# Changing a minibinder at the strand surface of YigI

The binder covers a surface made mostly of β-strands on YigI, a medium/long-chain acyl-CoA thioesterase from Actinomycetes. Nonpolar side chains lie there among polar and charged ones. The binder, 67 residues long, meets this surface with two helices and the loop between them.

Target sequence: MFTIEEGRAVLQAQPFSRLLGTELTEVDADERAVTLQLDLRDELRQQHGFLHGGVIAYLADNALTFAGGLVLGPSVLTGSVNLDYLRPVSAGPVRARATVVEVAGRTAICAVQVSSADDVCAVAQGRVRLVG

Starting binder sequence: DKLYVRHLRRNRERLRRALRRLESGDDDDDDDDFGAAGEADADLSRAERIEDLRLELRVTARQLAAQ

Predicted structure:
């Protein structure tokens, strides 16, 4: 388990998350859930004006890893991310809420919903593994 | 939830396929599906990779049954 302050410190140690402006907005120990958020800005858009799918993938991946870290500890890495894009995103803020579905040994199975304006725009499931 | 059910079904089929390949013991496997595995899998033994995939499949199947 980590506090929101500890999670924010980990997030701020990630140069790519600083570049994107990602925020940790929720740590819910009871539901074993975390929420990452970012604002949409022009640098994050693809050529048709929607939020780039790679940013959505990054947000889902990082949210899955934070959720796994909540139950496994800080030395975790992502083992898999299985993401489906459901609809394009034209406005922020964009939120990824990840929850721990199951823990077995050094592995956590996590799920994430990515949303904009309360509409789910992507879903993912993945494995997070304690490596340290 | 129709889109979420589809997501889970796709995950289940991908995992079944990956397990069949890994469990077959085919050392000449040119399929890069496992080569796309995340950083955490780089040093896992084949048995550990099978165990992780079986866990993921069991969870996915349970999530589908709950829909």
């Amino acid at each position: 388990m980590f506090t929101i302050e500890e999670g924010r410190a980990v997030l701020q140690a990630q140069p790519f998350s600083r570049l994107l402006g990602t925020e940790l907005t929720e740590v819910d120990a009871d539901e074993r859930a975390v929420t990452l958020q970012l604002d949409l800005r022009d640098e994050l858009r693809q050529q048709h004006g929607f939020l780039h799918g790679g940013v959505i993938a990054y947000l889902a991946d990082n949210a899955l890893t934070f959720a796994g870290g909540l139950v496994l500890g800080p030395s975790v890495l992502t083992g898999s991310v299985n993401l489906d894009y459901l609809r394009p995103v034209s406005a922020g803020p964009v939120r990824a809420r990840a929850t721990v579905v199951e823990v077995a040994g050094r592995t956590a199975i996590c799920a994430v919903q990515v949303s904009s304006a309360d509409d789910v725009c992507a879903v993912a499931q993945g494995r997070v593994r304690l490596v340290g | 939830d129709k889109l979420y059910v589809r997501h889970l079904r796709r995950n289940r089929e991908r995992l079944r396929r990956a397990l069949r390949r890994l469990e077959s013991g085919d050392d000449d496997d040119d399929d890069d599906d496992f080569g796309a595995a995340g950083e955490a899998d780089a040093d896992l033994s084949r048995a550990e990779r099978i165990e992780d995939l079986r866990l993921e499949l069991r969870v996915t199947a349970r999530q589908l049954a709950a829909q």

All structures and outcomes here are model predictions, and none has been checked by experiment. Each design makes one change to the working design, the best binder so far, and is compared with it.

## E56K

In helix 2, the binder's E56 forms a salt bridge with the target's R127, hydrogen bonds to S80 and N82, and rests against I109. What happens when lysine reverses its charge?

Prediction: The design ranks far lower, and the change is dropped. The model cannot place the binder with confidence, so no new contacts can be described. A positive charge facing R127 probably turns an attraction into a repulsion.

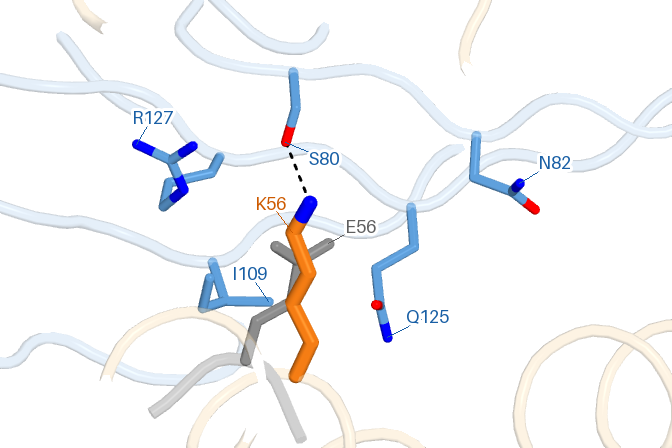
E56K near the target's S80, N82, I109, Q125 and R127, with the old side chain in gray, the new one in orange and target residues in blue. These views use one predicted model apiece and draw its polar contacts as dashes; the text goes by what most predictions agree on, which may be fewer bonds.

## D52H

Also in helix 2, D52 hydrogen bonds to the target's T107 and forms salt bridges with R127 and R129. How does histidine fare in its place?

Prediction: It underperforms in silico, so D52 stays. H52 touches and hydrogen bonds to R127 but leaves T107 and R129, and several polar contacts shift elsewhere. The ring may fit this spot poorly, though the contacts do not settle the cause.

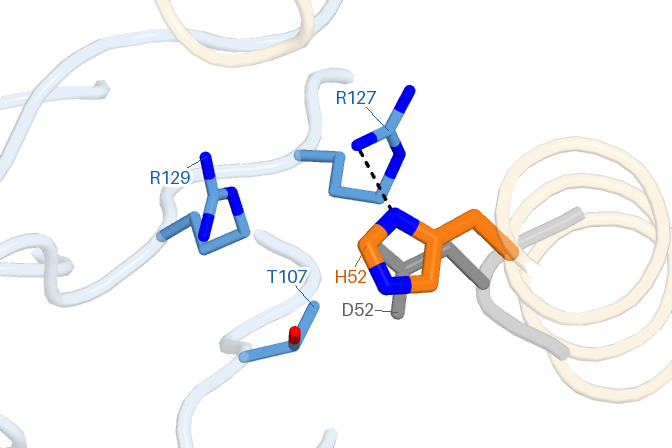
D52H beside the target's T107, R127 and R129.

## D41Y

The binder's loop residue D41 forms a salt bridge with the target's R127. What does a large, uncharged tyrosine do here?

Prediction: The ranking is about the same, and D41 is retained. Y41 lies against the target's L77 and G79 and hydrogen bonds to the backbone of T78. These gains may offset the lost bridge and a new like-charge approach between the binder's R14 and R127.

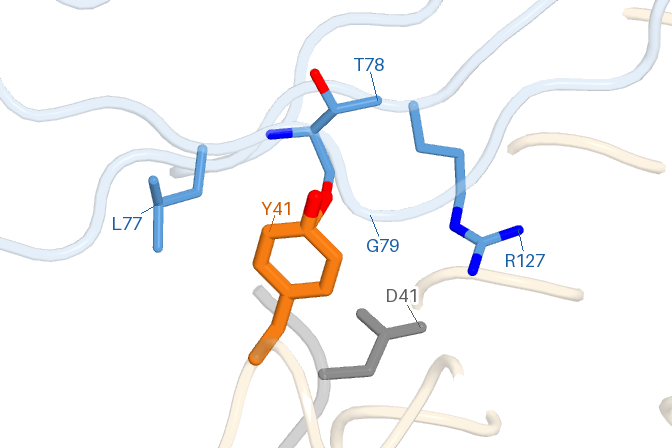
D41Y with the target's L77, T78, G79 and R127.

## A37T

A37, in the binder's loop, has no lasting contact with the target. What follows if it becomes the larger, more polar threonine?

Prediction: The design ranks about level, and the change is set aside. T37 only grazes the target's G79, probably too lightly to matter.

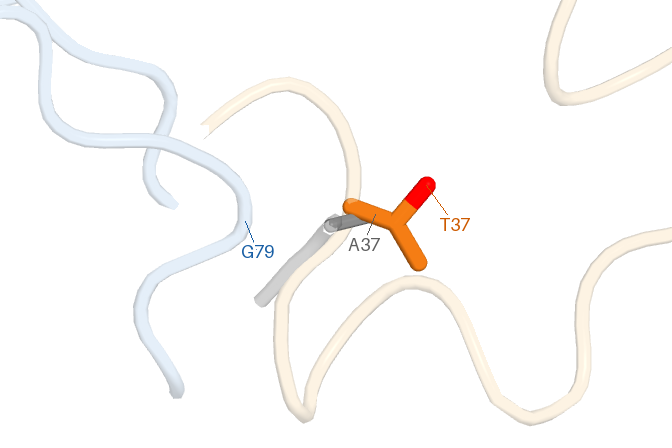
A37T near the target's G79.

## S24A

S24 belongs to helix 1 and makes no consistent contact with the target. What is the effect of removing its hydroxyl to leave alanine?

Prediction: Predicted affinity hardly moves, so serine stays. A24 is also away from the interface. Alanine generally favors helices, but any such benefit does not show here.

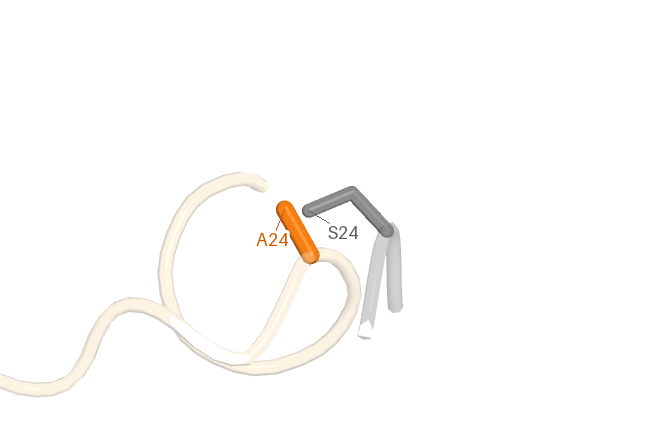
S24A, with no target residue close enough to be drawn.

## D52L

The binder's D52 offers a carboxylate to the target's T107, R127 and R129. How does leucine, with a similar branching pattern but no charge, compare?

Prediction: The two perform about equally in silico, and D52 remains. L52 rests against T107 and R127 without a hydrogen bond or salt bridge. Nonpolar contact may compensate, and the loss of charge alone seems not to explain the histidine result.

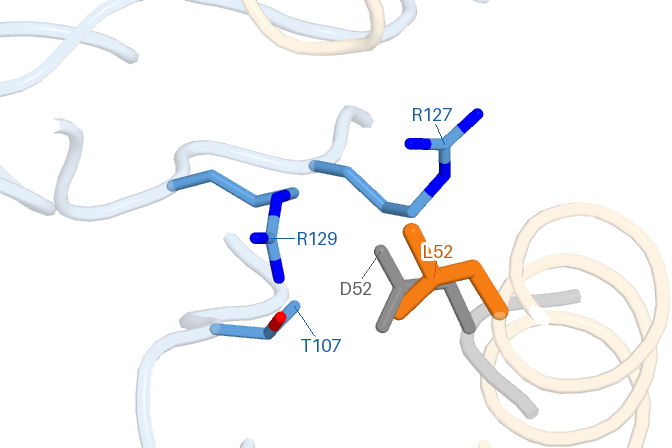
D52L beside the target's T107, R127 and R129.

## L44H

In the binder's loop, L44 leans on the target's R129. What happens with a more polar histidine there?

Prediction: The ranking is essentially unchanged, so L44 is kept. H44 leans on R129 too, suggesting that either side chain can cover the arginine. The binder's E56 loses its hydrogen bonds to the target's S80 and N82 at no evident net cost.

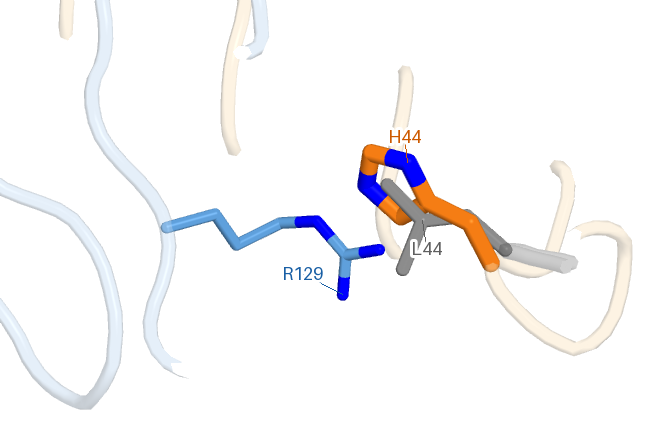
L44H next to the target's R129.

## R58A

R58, in helix 2, forms a salt bridge with the target's E102. What comes of shortening it to alanine?

Prediction: The design ranks neither better nor worse, and R58 stays. A58 has no lasting contact with the target. The bridge may be dispensable because the binder's R62 also pairs with E102.

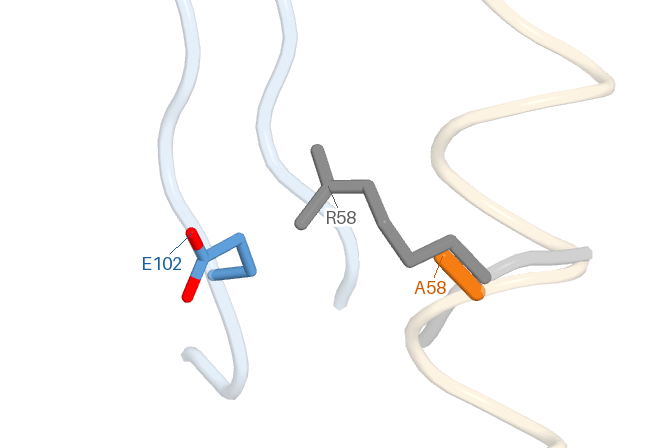
R58A near the target's E102.

## R58H

What if the binder's R58, with its salt bridge to the target's E102, becomes a shorter, mostly neutral histidine?

Prediction: Predicted affinity stays about level, and the change is not adopted. H58 makes no regular target contact, while the binder's E39 now touches the target's L77. As with alanine, the bridge appears to contribute little.

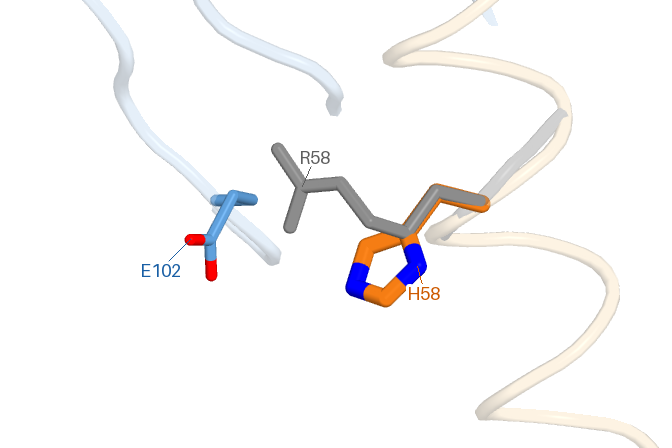
R58H near the target's E102.

## D52N

Asparagine has nearly the shape of aspartate but is neutral. How does it fare in place of the binder's D52, the partner of the target's T107, R127 and R129?

Prediction: It ranks about the same, leaving the starting binder as the working design. N52 keeps the hydrogen bond to T107 and still touches R127, without the salt bridges. Negative charge again looks optional here, although shifted contacts elsewhere, including a bridge from the binder's R14 to the target's D84, may compensate.

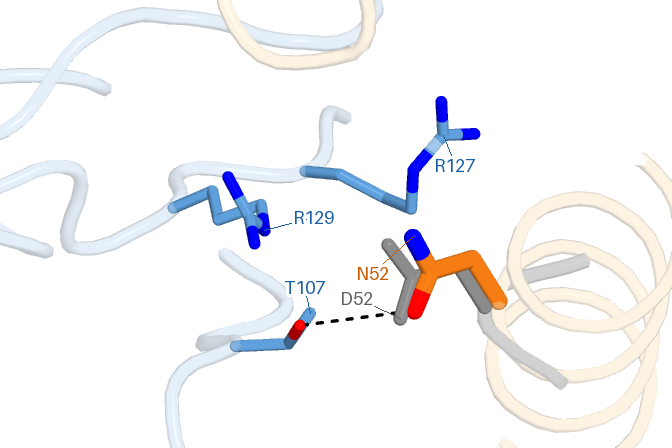
D52N beside the target's T107, R127 and R129.

## H7F

In helix 1, H7 hydrogen bonds to the target's D84 and sits against V123 and A124. What happens when phenylalanine replaces this polar ring with a nonpolar one?

Prediction: The design ranks higher, and H7F enters the working design. F7 gives up the hydrogen bond but still touches D84, V123 and A124, and extends to N82, L83 and Q125. Covering more of the strand surface probably outweighs the lost bond. Elsewhere, the binder's Q63 gains a hydrogen bond to Q125, and its E56 loses those to S80 and N82.

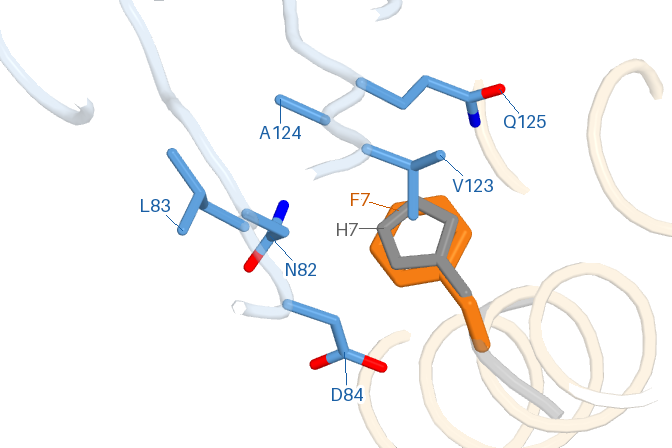
H7F among the target's N82, L83, D84, V123, A124 and Q125.

## N11L

One helical turn beyond F7, the binder's N11 touches the target's N82. What does leucine, similar in size but nonpolar, do there?

Prediction: Predicted affinity rises, and N11L is carried forward with H7F. L11 contacts both N82 and Q125, while the binder's R14 no longer rests on N82. Polar target residues still offer surfaces to pack against, and leucine's compact, branched shape seems to fit these beside F7.

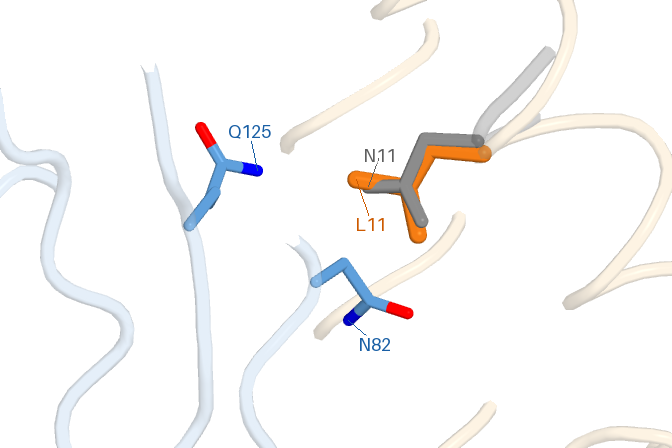
N11L beside the target's N82 and Q125.

## V59A

In helix 2, V59 sits against the target's V101, E102 and I109. What is the effect of trimming it to alanine?

Prediction: The change is expected to enhance affinity and joins the working design. A59 touches the same target residues. The binder's R58 now lies against E102, and its R62 contacts V101 and hydrogen bonds to that residue's backbone, although Q63 loses its bond to the target's Q125. The smaller side chain may let the helix settle closer, and alanine's greater preference for helices could also help.

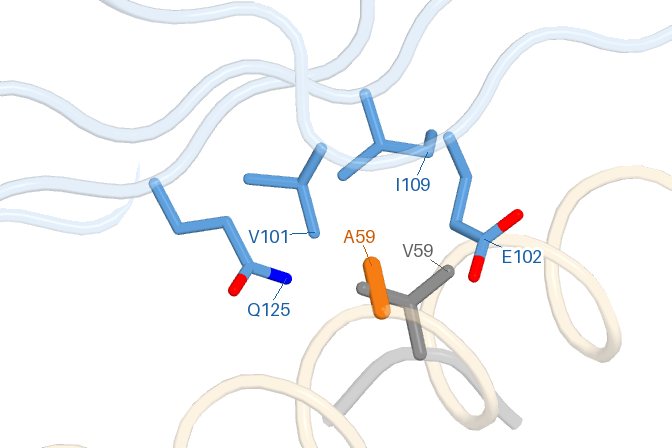
V59A with the target's V101, E102, I109 and Q125.

## L11Y

The binder's L11 now rests on the target's N82 and Q125. How does tyrosine, with an aromatic ring and a hydroxyl, compare?

Prediction: It ranks far worse, so L11 stays. Y11 touches both residues and even adds a hydrogen bond to N82, so the contacts do not explain the drop. The ring may be too bulky for the space next to F7.

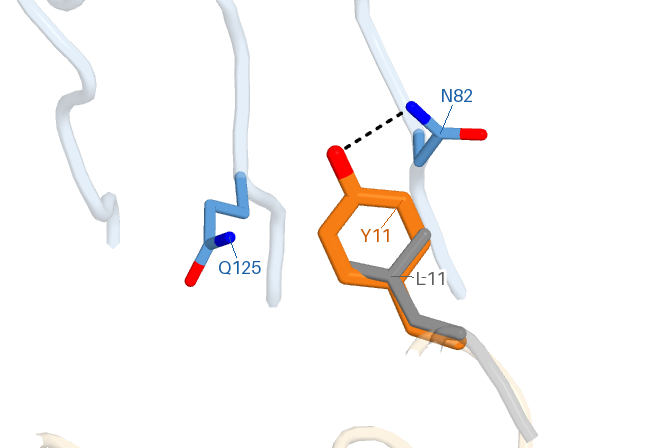
L11Y beside the target's N82 and Q125.

## L11N

With A59 in place, what happens if the binder's L11, which contacts the target's N82 and Q125, returns to asparagine?

Prediction: Predicted affinity falls, and leucine is retained. N11 hydrogen bonds to N82 but loses Q125, and the binder's R14 returns to N82. This agrees with the earlier comparison and suggests that well-fitted nonpolar packing is worth more here than a hydrogen bond.

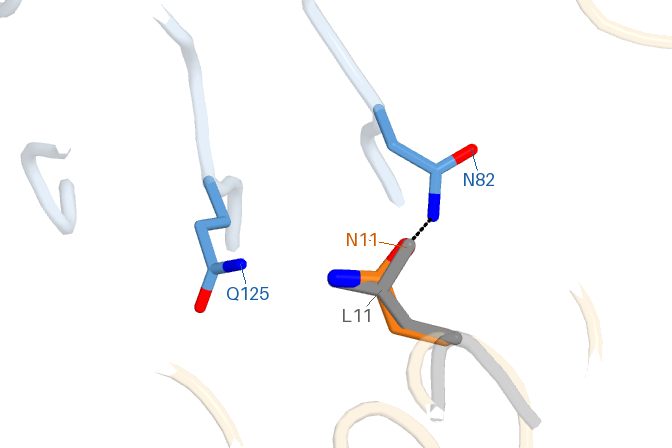
L11N beside the target's N82 and Q125.

## L11M

Methionine is nonpolar like leucine, but longer and unbranched. How does it do in place of the binder's L11, against the target's N82 and Q125?

Prediction: It underperforms in silico, and the working design keeps L11. M11 touches the same residues, so the contacts give no clear reason. Its flexible chain may fit less snugly or cost more to hold still.

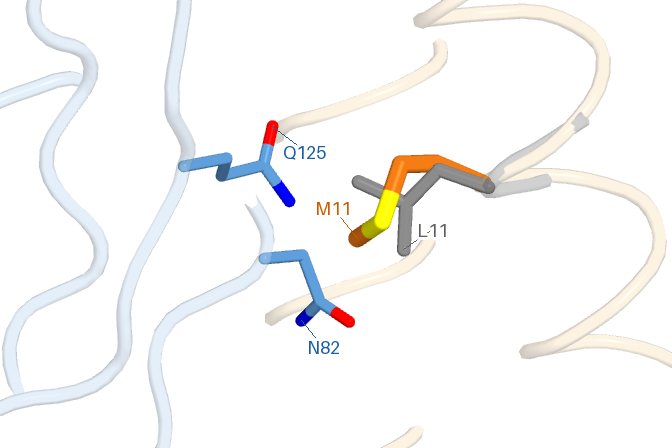
L11M beside the target's N82 and Q125.

## D52I

In the working design, D52 hydrogen bonds to the target's T107, touches R127 and forms a salt bridge with R129. What does nonpolar, β-branched isoleucine do here?

Prediction: The ranking barely changes, and D52 stays. I52 touches only R127, while the binder's F7 and L44 lose contact with the target's Q125 and R129, respectively. That these losses cost so little suggests the polar contacts of D52 are not essential.

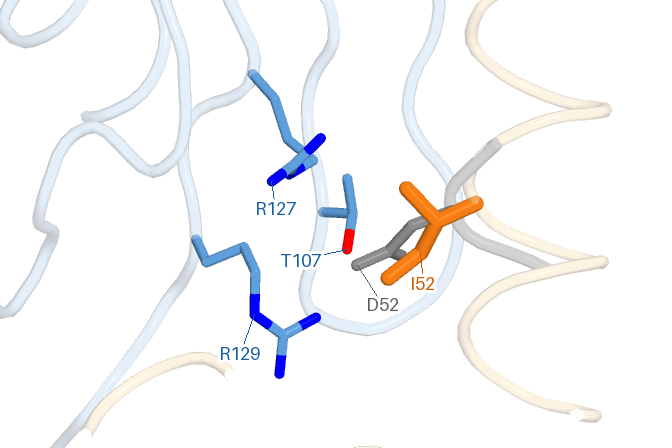
D52I beside the target's T107, R127 and R129.

## The resulting binder

The best design overall carries H7F, N11L and V59A. It ranks far higher than the starting binder, and its interface is predicted with confidence.

Final binder sequence: DKLYVRFLRRLRERLRRALRRLESGDDDDDDDDFGAAGEADADLSRAERIEDLRLELRATARQLAAQ

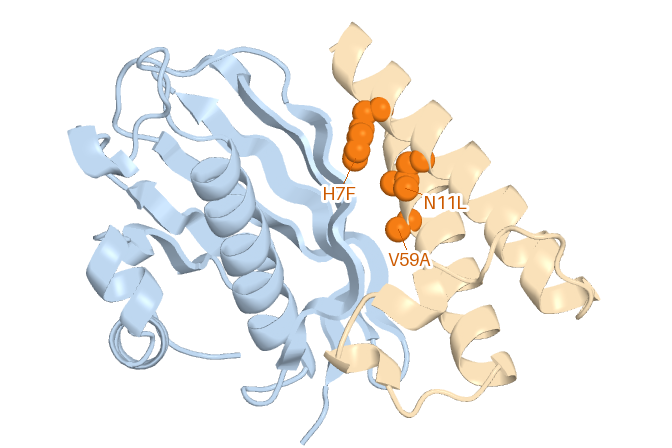
The whole final complex, with the target in pale blue, the binder in pale orange and the side chains that differ from the start as orange spheres.

## What this target wants from a binder

On helix 1, the predictions favor fitted nonpolar side chains: phenylalanine at position 7, over the target's N82 to D84 and V123 to Q125, and leucine at 11, against N82 and Q125. Asparagine, methionine and especially tyrosine rank lower at 11, even where they add a hydrogen bond.

On helix 2, they favor a small alanine over valine at 59, facing the target's V101, E102 and I109, and glutamate over lysine at 56, facing R127. The binder's L3, Y4, R10, A40, L55, T60, R62 and Q63 also contribute to the modelled interface, but were never varied.

Other salt bridges look replaceable when changed singly. Binder position 52 accepts aspartate, asparagine, leucine or isoleucine, and the changes tried at 24, 37, 41, 44 and 58 make little difference. The predictions argue against histidine at 52 and, most strongly, against lysine at 56 and tyrosine at 11.